The target was a transcriptional regulator from Eubacteriales containing an XRE-family helix-turn-helix domain, and the sequence used may be only part of the protein. The site comprised helices near the N-terminus and a connecting loop. The binder was an antibody Fv.

Target: MLGEQIKTLRLIRNLSQIELAKYLGVSKQSVSNWENNNIQPSVDLLVKIACYFGCSTDFLLELDNTRHVIEVTNLTAQQISHIQQLVKDFESLNQQLNTQDKVL

Starting design: VH: QVQLVQSGAEVKKPGSSVKVSCKASGGTLNDYMVSWVRQAPGQGLEWMGGIHPIFGLANYAQKFQGRVTITADESTSTAYMELSSLRSEDTAVYYCARQGDDHNSLAFWGQGTLVTVSS VL: DIVMTQSPDSLAVSLGERATINCKSSQSLLRSPININYLAWYQQKPGQPPKLLIYWASNRESGVPDRFSGSGSGTDFTLTISSLQAEDVAVYYCQQDYGLPYTFGQGTKVEIK

The predicted pose of the binder on its target:
């Protein structure tokens, strides 16, 4: 959970919620709400939190440990769009195959 | 309000070890740094080390490095300090203290544990 | 290690008068950009654990009487007891929590004159 990631990163640095809030330019209550998963930070704040801790937003959201990714740095936006559609098509096919297995 | 209750006084011989416990009630230690501070008779306060219970990672003052071990048990909200190779100059009151909820200063203190080292 | 030096070592003050204790650190305790001074003051009475009075140089801990105030920045800090009461007879310690290891001043004993 995002709140637990923020709390862990804060505690590793031995920071109070007040201190972290001062570094980020927000209220202590905002930090408390994030850490307790009561409220999510805005996208702008999520980027600021990641920047402050020197990590990625994927790390904060715990997305980088369970994902397989394809590097598309040298592709055009149109080529990327085609690959994205191909991924969706294969996902749909795999879902159909799983449904067939249950029928069989 | 959190209260810290320490284990009872101990009399030890030189060369032995002592382990002092510090249990929180009315609150938790788990999200907070817990420090150990000692005070020899008639002397000032001396920070020995501290731990964040969630990480189990302790830091020690250089003077005590190699002789002190600080640990914590998250499930019981209890911290421990073990001092080995005891000498007569280790005779002191040993305090545990937890940081405040909103700052790093030592807001909550145990009652103290007298450790007497004598032959 | 950050060395903390208090002055005076002992102080005798008449009831109702002002008591002033100074604390110097061997390096600045001011953290940028949040501008917090990591300096605490503790009171210790005989047979009792220390009690936190002031954190971040000037913030009074909950339950601490208004007569206690902290001031200063960087390397020079002051604890002031504006009107000394009988129950204020104690040893007072400054402490830095800027960095590990935490270190204390040697203490200042306050007595009634």
């Amino acid at each position: 959970m995002l709140g637990e990631q923020i709390k862990t990163l804060r505690l590793i640095r031995n920071l109070s919620q007040i201190e972290l809030a001062k570094y980020l330019g927000v209220s202590k209550q905002s930090v408390s709400n994030w850490e307790n998963n009561n409220i999510q930070p805005s996208v702008d704040l999520l980027v600021k939190i990641a920047c402050y801790f020197g990590c990625s937003t994927d790390f904060l959201l715990e997305l980088d440990n369970t994902r397989h990714v394809i590097e598309v740095t040298n592709l055009t936006a149109q080529q990327i769009s085609h690959i994205q559609q191909l991924v969706k098509d294969f996902e749909s096919l795999n879902q159909q195959l799983n449904t067939q297995d249950k029928v069989l | 309000q959190v209260q810290l209750v320490q284990s009872g006084a101990e009399v030890k011989k030189p060369g032995s070890s002592v382990k002092v416990s510090c249990k929180a009630s009315g609150g938790t230690l788990n999200d907070y740094m817990v420090s150990w501070v000692r005070q020899a008779p008639g002397q000032g306060l001396e920070w020995m080390g501290g731990i964040h219970p969630i990480f189990g990672l302790a830091n020690y003052a250089q003077k005590f490095q190699g002789r002190v071990t600080i640990t914590a048990d998250e499930s019981t909200s209890t911290a421990y300090m073990e001092l080995s190779s005891l000498r007569s100059e280790d005779t002191a009151v040993y305090y545990c203290a937890r940081q405040g909820d909103d700052h790093n200063s030592l807001a909550f203190w145990g009652q103290g544990t007298l450790v007497t080292v004598s032959s | 290690d950050i060395v903390m030096t208090q002055s005076p070592d002992s102080l005798a003050v008449s009831l109702g008068e002002r008591a002033t204790i100074n604390c110097k650190s061997s390096q600045s305790l001011l953290r940028s950009p949040i501008n917090i001074n990591y300096l605490a003051w503790y009171q210790q009475k005989p047979g009792q654990p220390p009690k936190l009075l002031i954190y971040w140089a000037s913030n009074r801990e909950s339950g601490v009487p208004d007569r206690f105030s902290g001031s200063g920045s960087g390397t020079d800090f002051t604890l002031t007891i504006s009107s000394l009461q009988a129950e204020d007879v104690a040893v007072y310690y400054c402490q830095q929590d800027y960095g590990l290891p935490y270190t204390f001043g040697q203490g200042t004993k306050v007595e009634i004159k």

Numbering runs sequentially along each chain. Antibody residues are marked heavy or light, and unmarked residues are the target's. Nothing was tested at the bench: all structures and effects on binding were computed.

## Mutant 1

Heavy His52 to Tyr was combined with heavy Asn104 to His. The original residues hydrogen-bonded to Asn14, the latter through the target's backbone. The pair was predicted to be beneficial and became the running best.

Both bonds survived. Heavy Tyr52 added packing against Leu11, while heavy His104 lay against Asn14, Leu15 and Glu19 and hydrogen-bonded to Glu19. Larger polar rings probably covered more surface, though neither mutation could be credited separately.

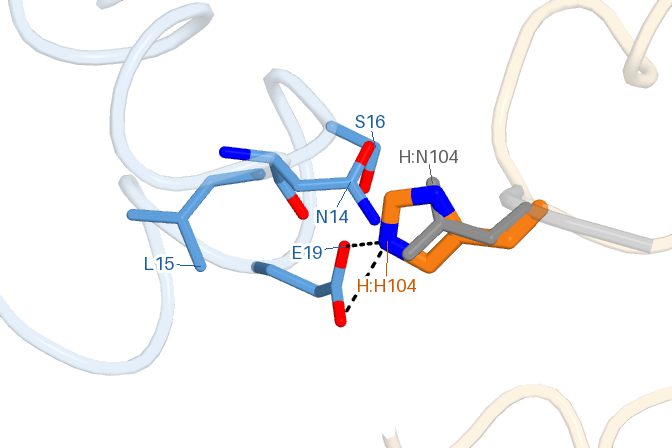
Heavy Asn104 to His beside Asn14, Leu15, Ser16 and Glu19, with the old side chain gray, the new one orange and target residues blue. Here and below, any dashes link polar atoms that lie close in one sampled model; a bond that most other predictions lack is treated as absent in the text.

## Mutant 2

Light Pro33, which rested against Tyr23, was changed to Glu. The prediction was neutral, and the running best stood. The glutamate only grazed Tyr23, suggesting that the proline's contact had contributed little.

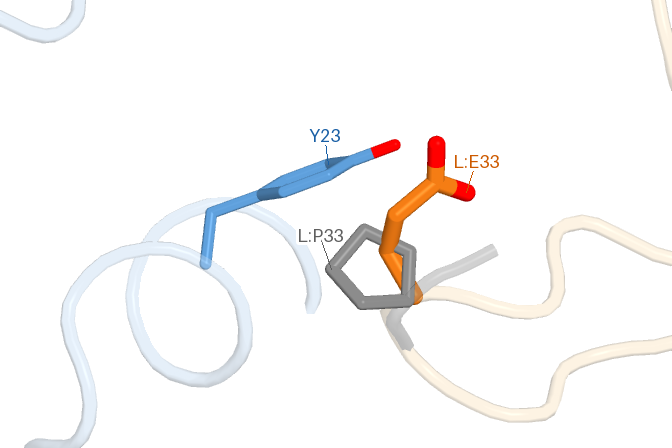
Light Pro33 to Glu near Tyr23.

## Mutant 3

Heavy Tyr52 to Asn and heavy Phe55 to Asn replaced two rings, the first touching Leu11 and Asn14, the second Thr8 and Leu11. This was predicted to be harmless, but offered no gain and was not kept.

Heavy Asn52 hydrogen-bonded to the Leu11 backbone, and heavy Asn55 made no lasting contact. Heavy Ile54 now packed against Leu11 and Ile12, which perhaps compensated.

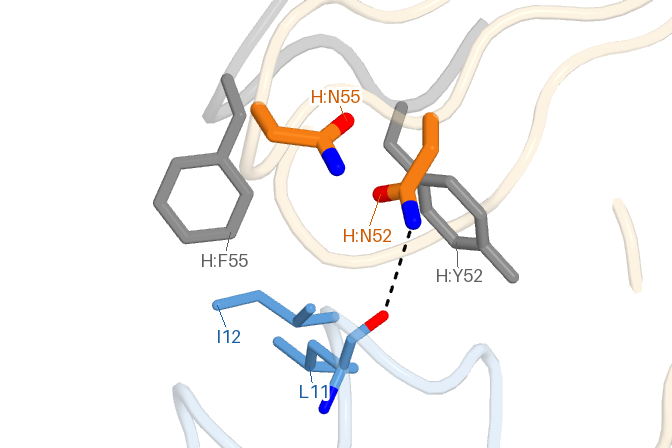
Heavy Tyr52 to Asn and Phe55 to Asn near Leu11 and Ile12, with the old binder laid onto the new pose.

## Mutant 4

Light Pro33 to Glu returned with light Leu100 to Tyr. The proline lay against Tyr23, and the leucine only brushed Asn14. Predicted to be helpful, both mutations entered the running best.

Light Glu33 packed on Tyr23, and light Tyr100 hydrogen-bonded to Asn14. Since the glutamate alone had been neutral, the gain probably came from the tyrosine, whose hydroxyl offered the target's amide a partner that leucine could not.

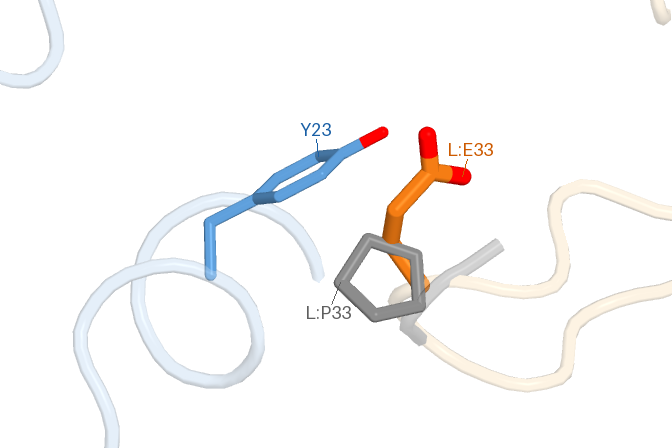
Light Pro33 to Glu beside Tyr23.

## Mutant 5

Heavy Phe55, in contact with Thr8 and Leu11, was changed to Leu. This single mutation was predicted to be beneficial and was carried forward.

The leucine kept both contacts and reached Ile12, while light Tyr100 settled against Asn14. A branched aliphatic side chain may have fitted this largely nonpolar helix face better than a flat ring.

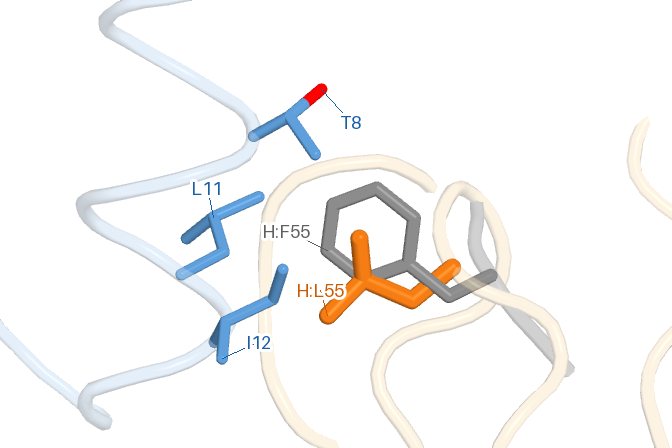
Heavy Phe55 to Leu beside Thr8, Leu11 and Ile12.

## Mutant 6

Heavy Leu57 to Phe accompanied heavy His103 to Tyr. The leucine had no persistent contact, and the histidine skimmed Ser16. The predicted effect was neutral, so neither was adopted.

Heavy Phe57 hardly reached Ile12, and heavy Tyr103 found no stable partner. Both positions seemed peripheral.

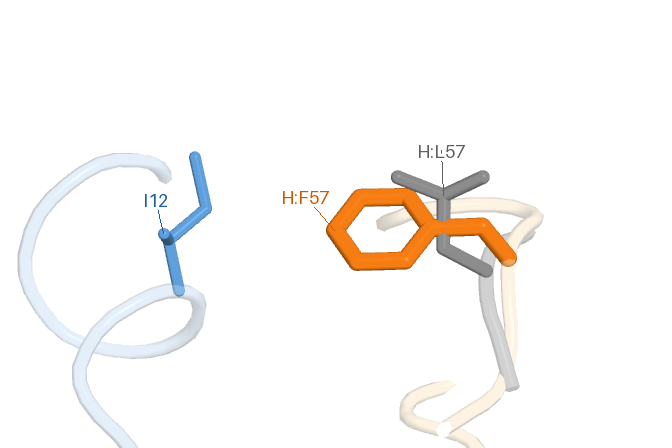
Heavy Leu57 to Phe near Ile12.

## Mutant 7

Light Ile34 to Leu and light Ile36 to Lys altered two residues that packed on Lys22, the first also touching Glu19 and Tyr23. Together they were predicted to be harmful and were dropped.

Light Leu34 retained all three contacts, but light Lys36 held none, and light Trp56 lost Ile18. Placing a positive charge near Lys22 was a plausible cause, although it was not isolated.

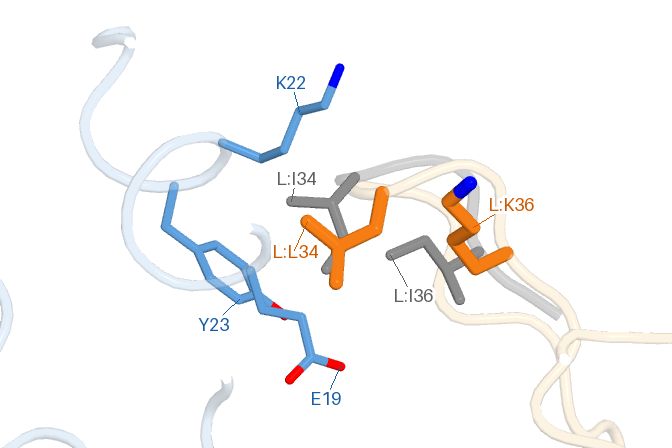
Light Ile34 to Leu and Ile36 to Lys near Glu19, Lys22 and Tyr23.

## Mutant 8

Heavy Leu57, which lacked a regular target partner, was changed to Phe by itself. The mutation was predicted to be neutral and was left out. Again the ring only brushed Ile12, apparently too lightly to matter.

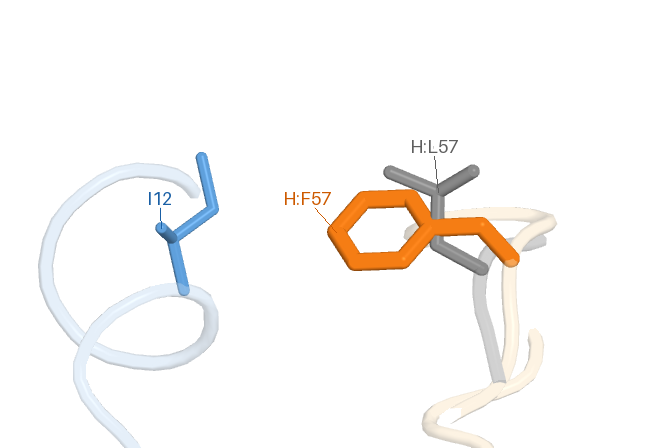
Heavy Leu57 to Phe, made alone, near Ile12.

## Mutant 9

Light Tyr100 to His and light Tyr102 to His replaced two hydrogen-bond partners of Asn14. The prediction was deleterious, leaving the running best unchanged.

Both histidines made only glancing contact with Asn14. Histidine can form hydrogen bonds, but it is shorter than tyrosine and probably could not span the gap.

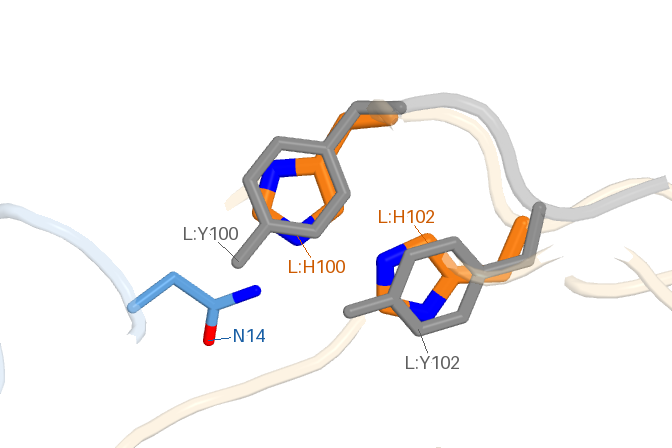
Light Tyr100 to His and Tyr102 to His near Asn14.

## Mutant 10

Heavy Leu55 to Ala was paired with light Tyr100 to Arg. The leucine covered Thr8, Leu11 and Ile12, and the tyrosine bonded to Asn14. This mutant was predicted to be very harmful and was discarded.

The alanine had no sustained contact, and the arginine scarcely met Asn14. Weakening two patches at once probably explained the size of the loss.

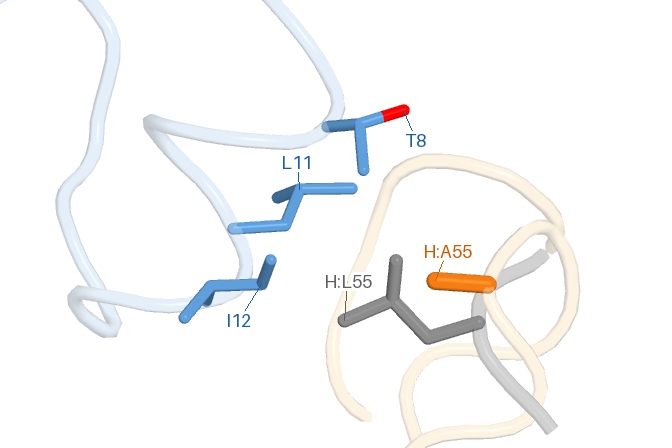
Heavy Leu55 to Ala near Thr8, Leu11 and Ile12.

## Mutant 11

Heavy Ile54 to Met came with heavy Asp102 to Leu. The isoleucine grazed Lys7 and Leu11. The aspartate formed a salt bridge with Lys28, packed on Ile18 and hydrogen-bonded through its backbone to Ser16. A strongly deleterious prediction ruled the pair out.

Heavy Met54 packed against Lys7, Thr8 and Leu11, but heavy Leu102 kept only Ile18. The added nonpolar contact apparently could not repay the lost polar interactions.

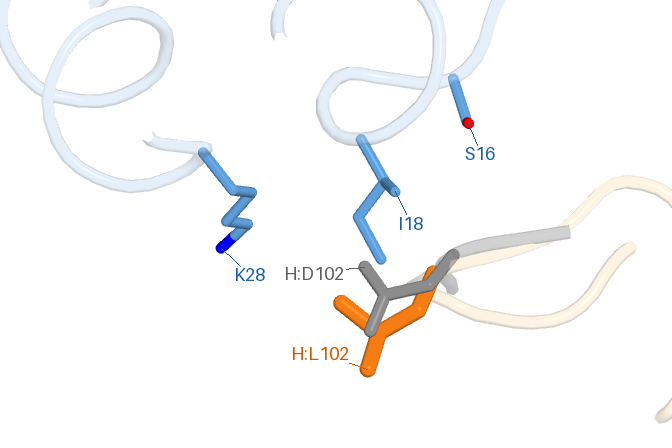
Heavy Asp102 to Leu near Ser16, Ile18 and Lys28.

## Mutant 12

Heavy Ala58, which did not engage the target, was changed to Pro. This was predicted to be harmless, and the running best stayed. The proline likewise made no steady contact, and the loop seemed to tolerate its rigidity.

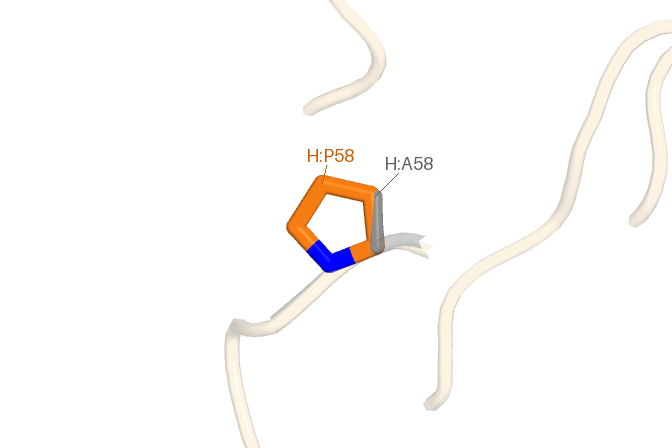
Heavy Ala58 to Pro, with no target residue close enough to draw.

## Mutant 13

Heavy Asp102 to Asn and light Tyr100 to Ala changed the partner of Ser16, Ile18 and Lys28 and one partner of Asn14. The combination was predicted to be harmful and was not retained.

The asparagine held only Ile18, and the alanine lost Asn14. Asparagine resembles aspartate in shape but lacks the charge for a salt bridge. Either mutation could have caused the decline.

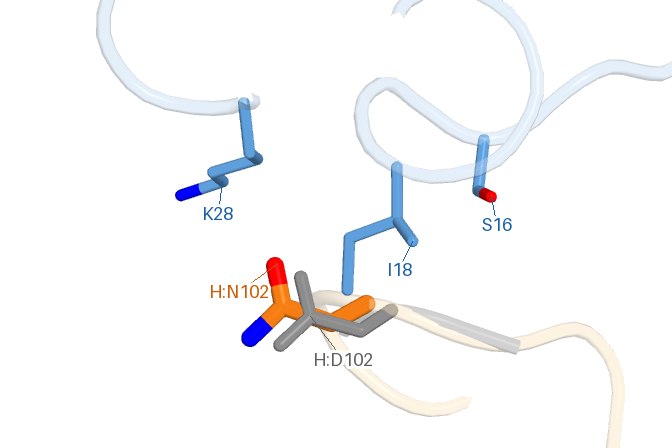
Heavy Asp102 to Asn near Ser16, Ile18 and Lys28.

## Mutant 14

Heavy Asp31 to Val was made with light Tyr38 to Met. The aspartate formed a salt bridge with Lys7, while the tyrosine packed on and hydrogen-bonded to Glu19. The result was predicted to be severely deleterious and was set aside.

The valine merely skimmed Lys7 and Leu11, as the methionine did Glu19. Two charged target residues had lost polar partners, which likely accounted for the drop.

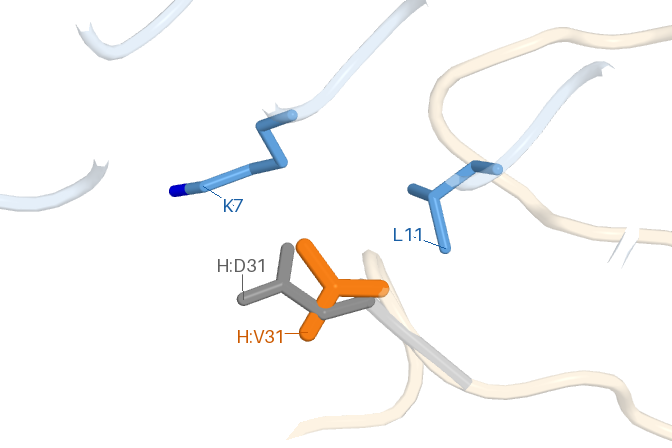
Heavy Asp31 to Val near Lys7 and Leu11.

## Mutant 15

Heavy Met33 to Ile joined heavy Tyr52 to Ile. The methionine brushed Asn14, and the tyrosine lay against Leu11 and Asn14, bonding to the latter. Predicted to be highly harmful, the pair was rejected.

Heavy Ile33 remained marginal, heavy Ile52 kept only Leu11, and heavy His104 lost packing on Leu15 and Glu19. Unlike the asparagine tolerated earlier at heavy position 52, isoleucine had no side-chain hydrogen bond to offer, which may have mattered.

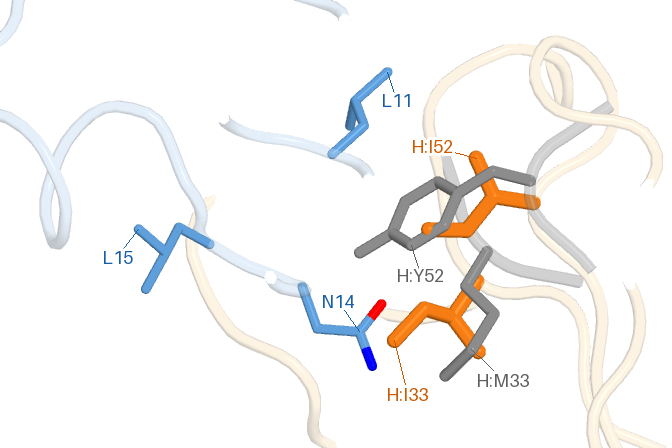
Heavy Tyr52 to Ile and Met33 to Ile near Leu11, Asn14 and Leu15.

## Mutant 16

Heavy Asp31 to Arg and light Arg31 to Glu reversed two charges. The aspartate paired with Lys7, whereas the arginine hardly touched Tyr23. The prediction was strongly deleterious, and neither mutation was kept.

The modelled pose was too uncertain to assign contacts. Repulsion between heavy Arg31 and Lys7 was therefore only a conjecture.

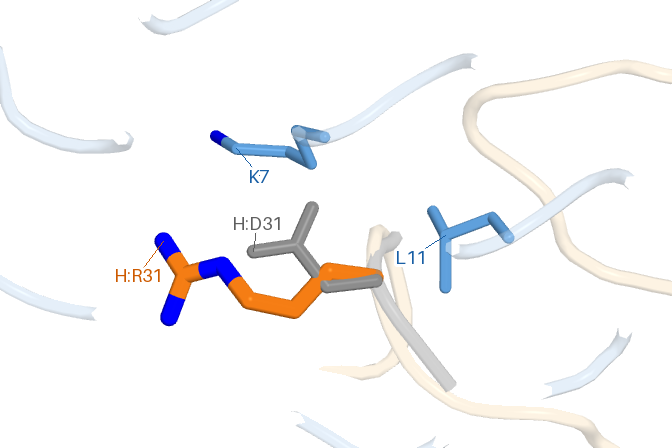
Heavy Asp31 to Arg, with Lys7 and Leu11.

## Mutant 17

Heavy Asp102 to Gly was combined with light Arg31 to His. The aspartate engaged Ser16, Ile18 and Lys28, and the arginine grazed Tyr23. This was predicted to be very harmful, so the running best held.

The glycine preserved the backbone bond to Ser16 but lost Ile18 and Lys28. Light His31 gained packing and a hydrogen bond with Tyr23, seemingly too little to offset the missing aspartate side chain.

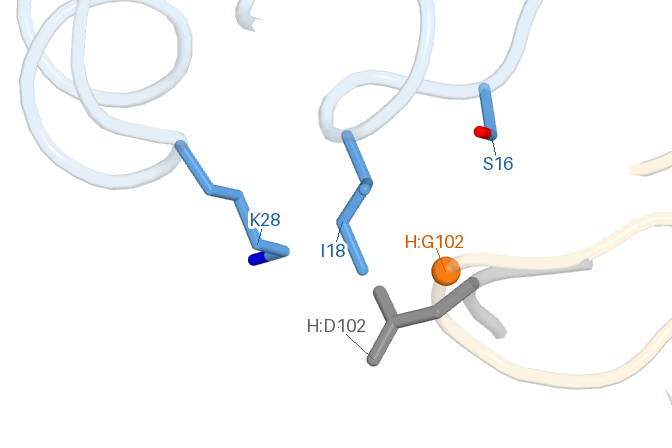
Heavy Asp102 to Gly near Ser16, Ile18 and Lys28.

## Mutant 18

Heavy Tyr52 to Asp accompanied heavy Ile54 to Phe. The tyrosine contacted Leu11 and Asn14, and the isoleucine lightly touched Lys7 and Leu11. A large deleterious effect was predicted, and the mutant was dropped.

The phenylalanine packed on Lys7 and Leu11, but the aspartate lost Asn14 and scarcely reached Leu11. A charge beside this nonpolar surface may have been costly, though the added bulk could also have contributed.

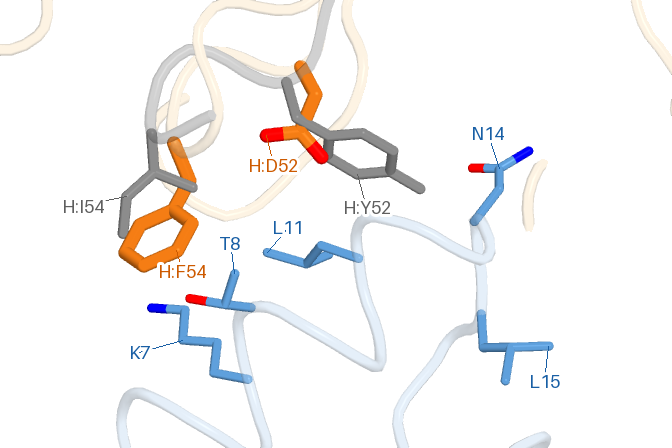
Heavy Ile54 to Phe and Tyr52 to Asp near Lys7, Thr8, Leu11, Asn14 and Leu15.

## What the target favored

The best design overall was mutant 5, carrying heavy Tyr52, Leu55 and His104 with light Glu33 and Tyr100. It was predicted to be far better than the start, with moderate confidence in its interface.

Final design: VH: QVQLVQSGAEVKKPGSSVKVSCKASGGTLNDYMVSWVRQAPGQGLEWMGGIYPILGLANYAQKFQGRVTITADESTSTAYMELSSLRSEDTAVYYCARQGDDHHSLAFWGQGTLVTVSS VL: DIVMTQSPDSLAVSLGERATINCKSSQSLLRSEININYLAWYQQKPGQPPKLLIYWASNRESGVPDRFSGSGSGTDFTLTISSLQAEDVAVYYCQQDYGYPYTFGQGTKVEIK

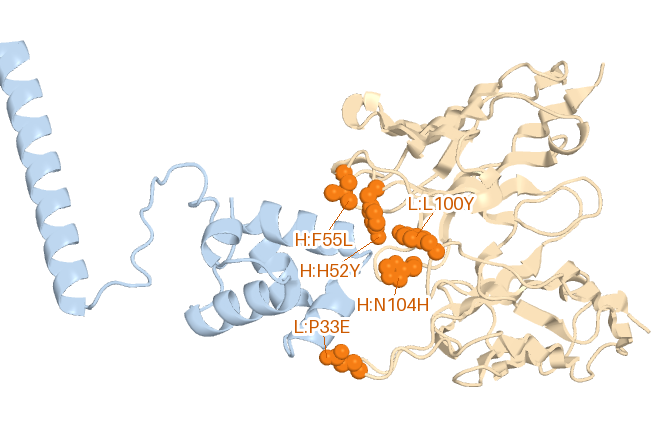
The final complex, with the target pale blue, the binder pale orange and side chains that differ from the start as orange spheres.

The predictions favored surrounding Asn14 with polar rings long enough to hydrogen-bond to it: heavy Tyr52 and His104, and light Tyr100 and Tyr102. Glu19 suited hydrogen-bond donors at heavy His104 and light Tyr38. The patch of Thr8, Leu11 and Ile12 preferred a medium aliphatic residue, heavy Leu55, while light Ile34, Ile36 and Trp56 supplied nonpolar packing along the helix from Ile18 to Tyr23.

The predictions also favored keeping heavy Asp31 and Asp102 opposite Lys7 and Lys28. Every mutant replacing either fared worse, although each carried a second mutation. Heavy positions 57, 58 and 103 and light position 33 appeared tolerant. The changes to avoid were positive charges facing the target's lysines, shorter side chains in place of the light-chain tyrosines at Asn14, and extra packing gained at the expense of a salt bridge.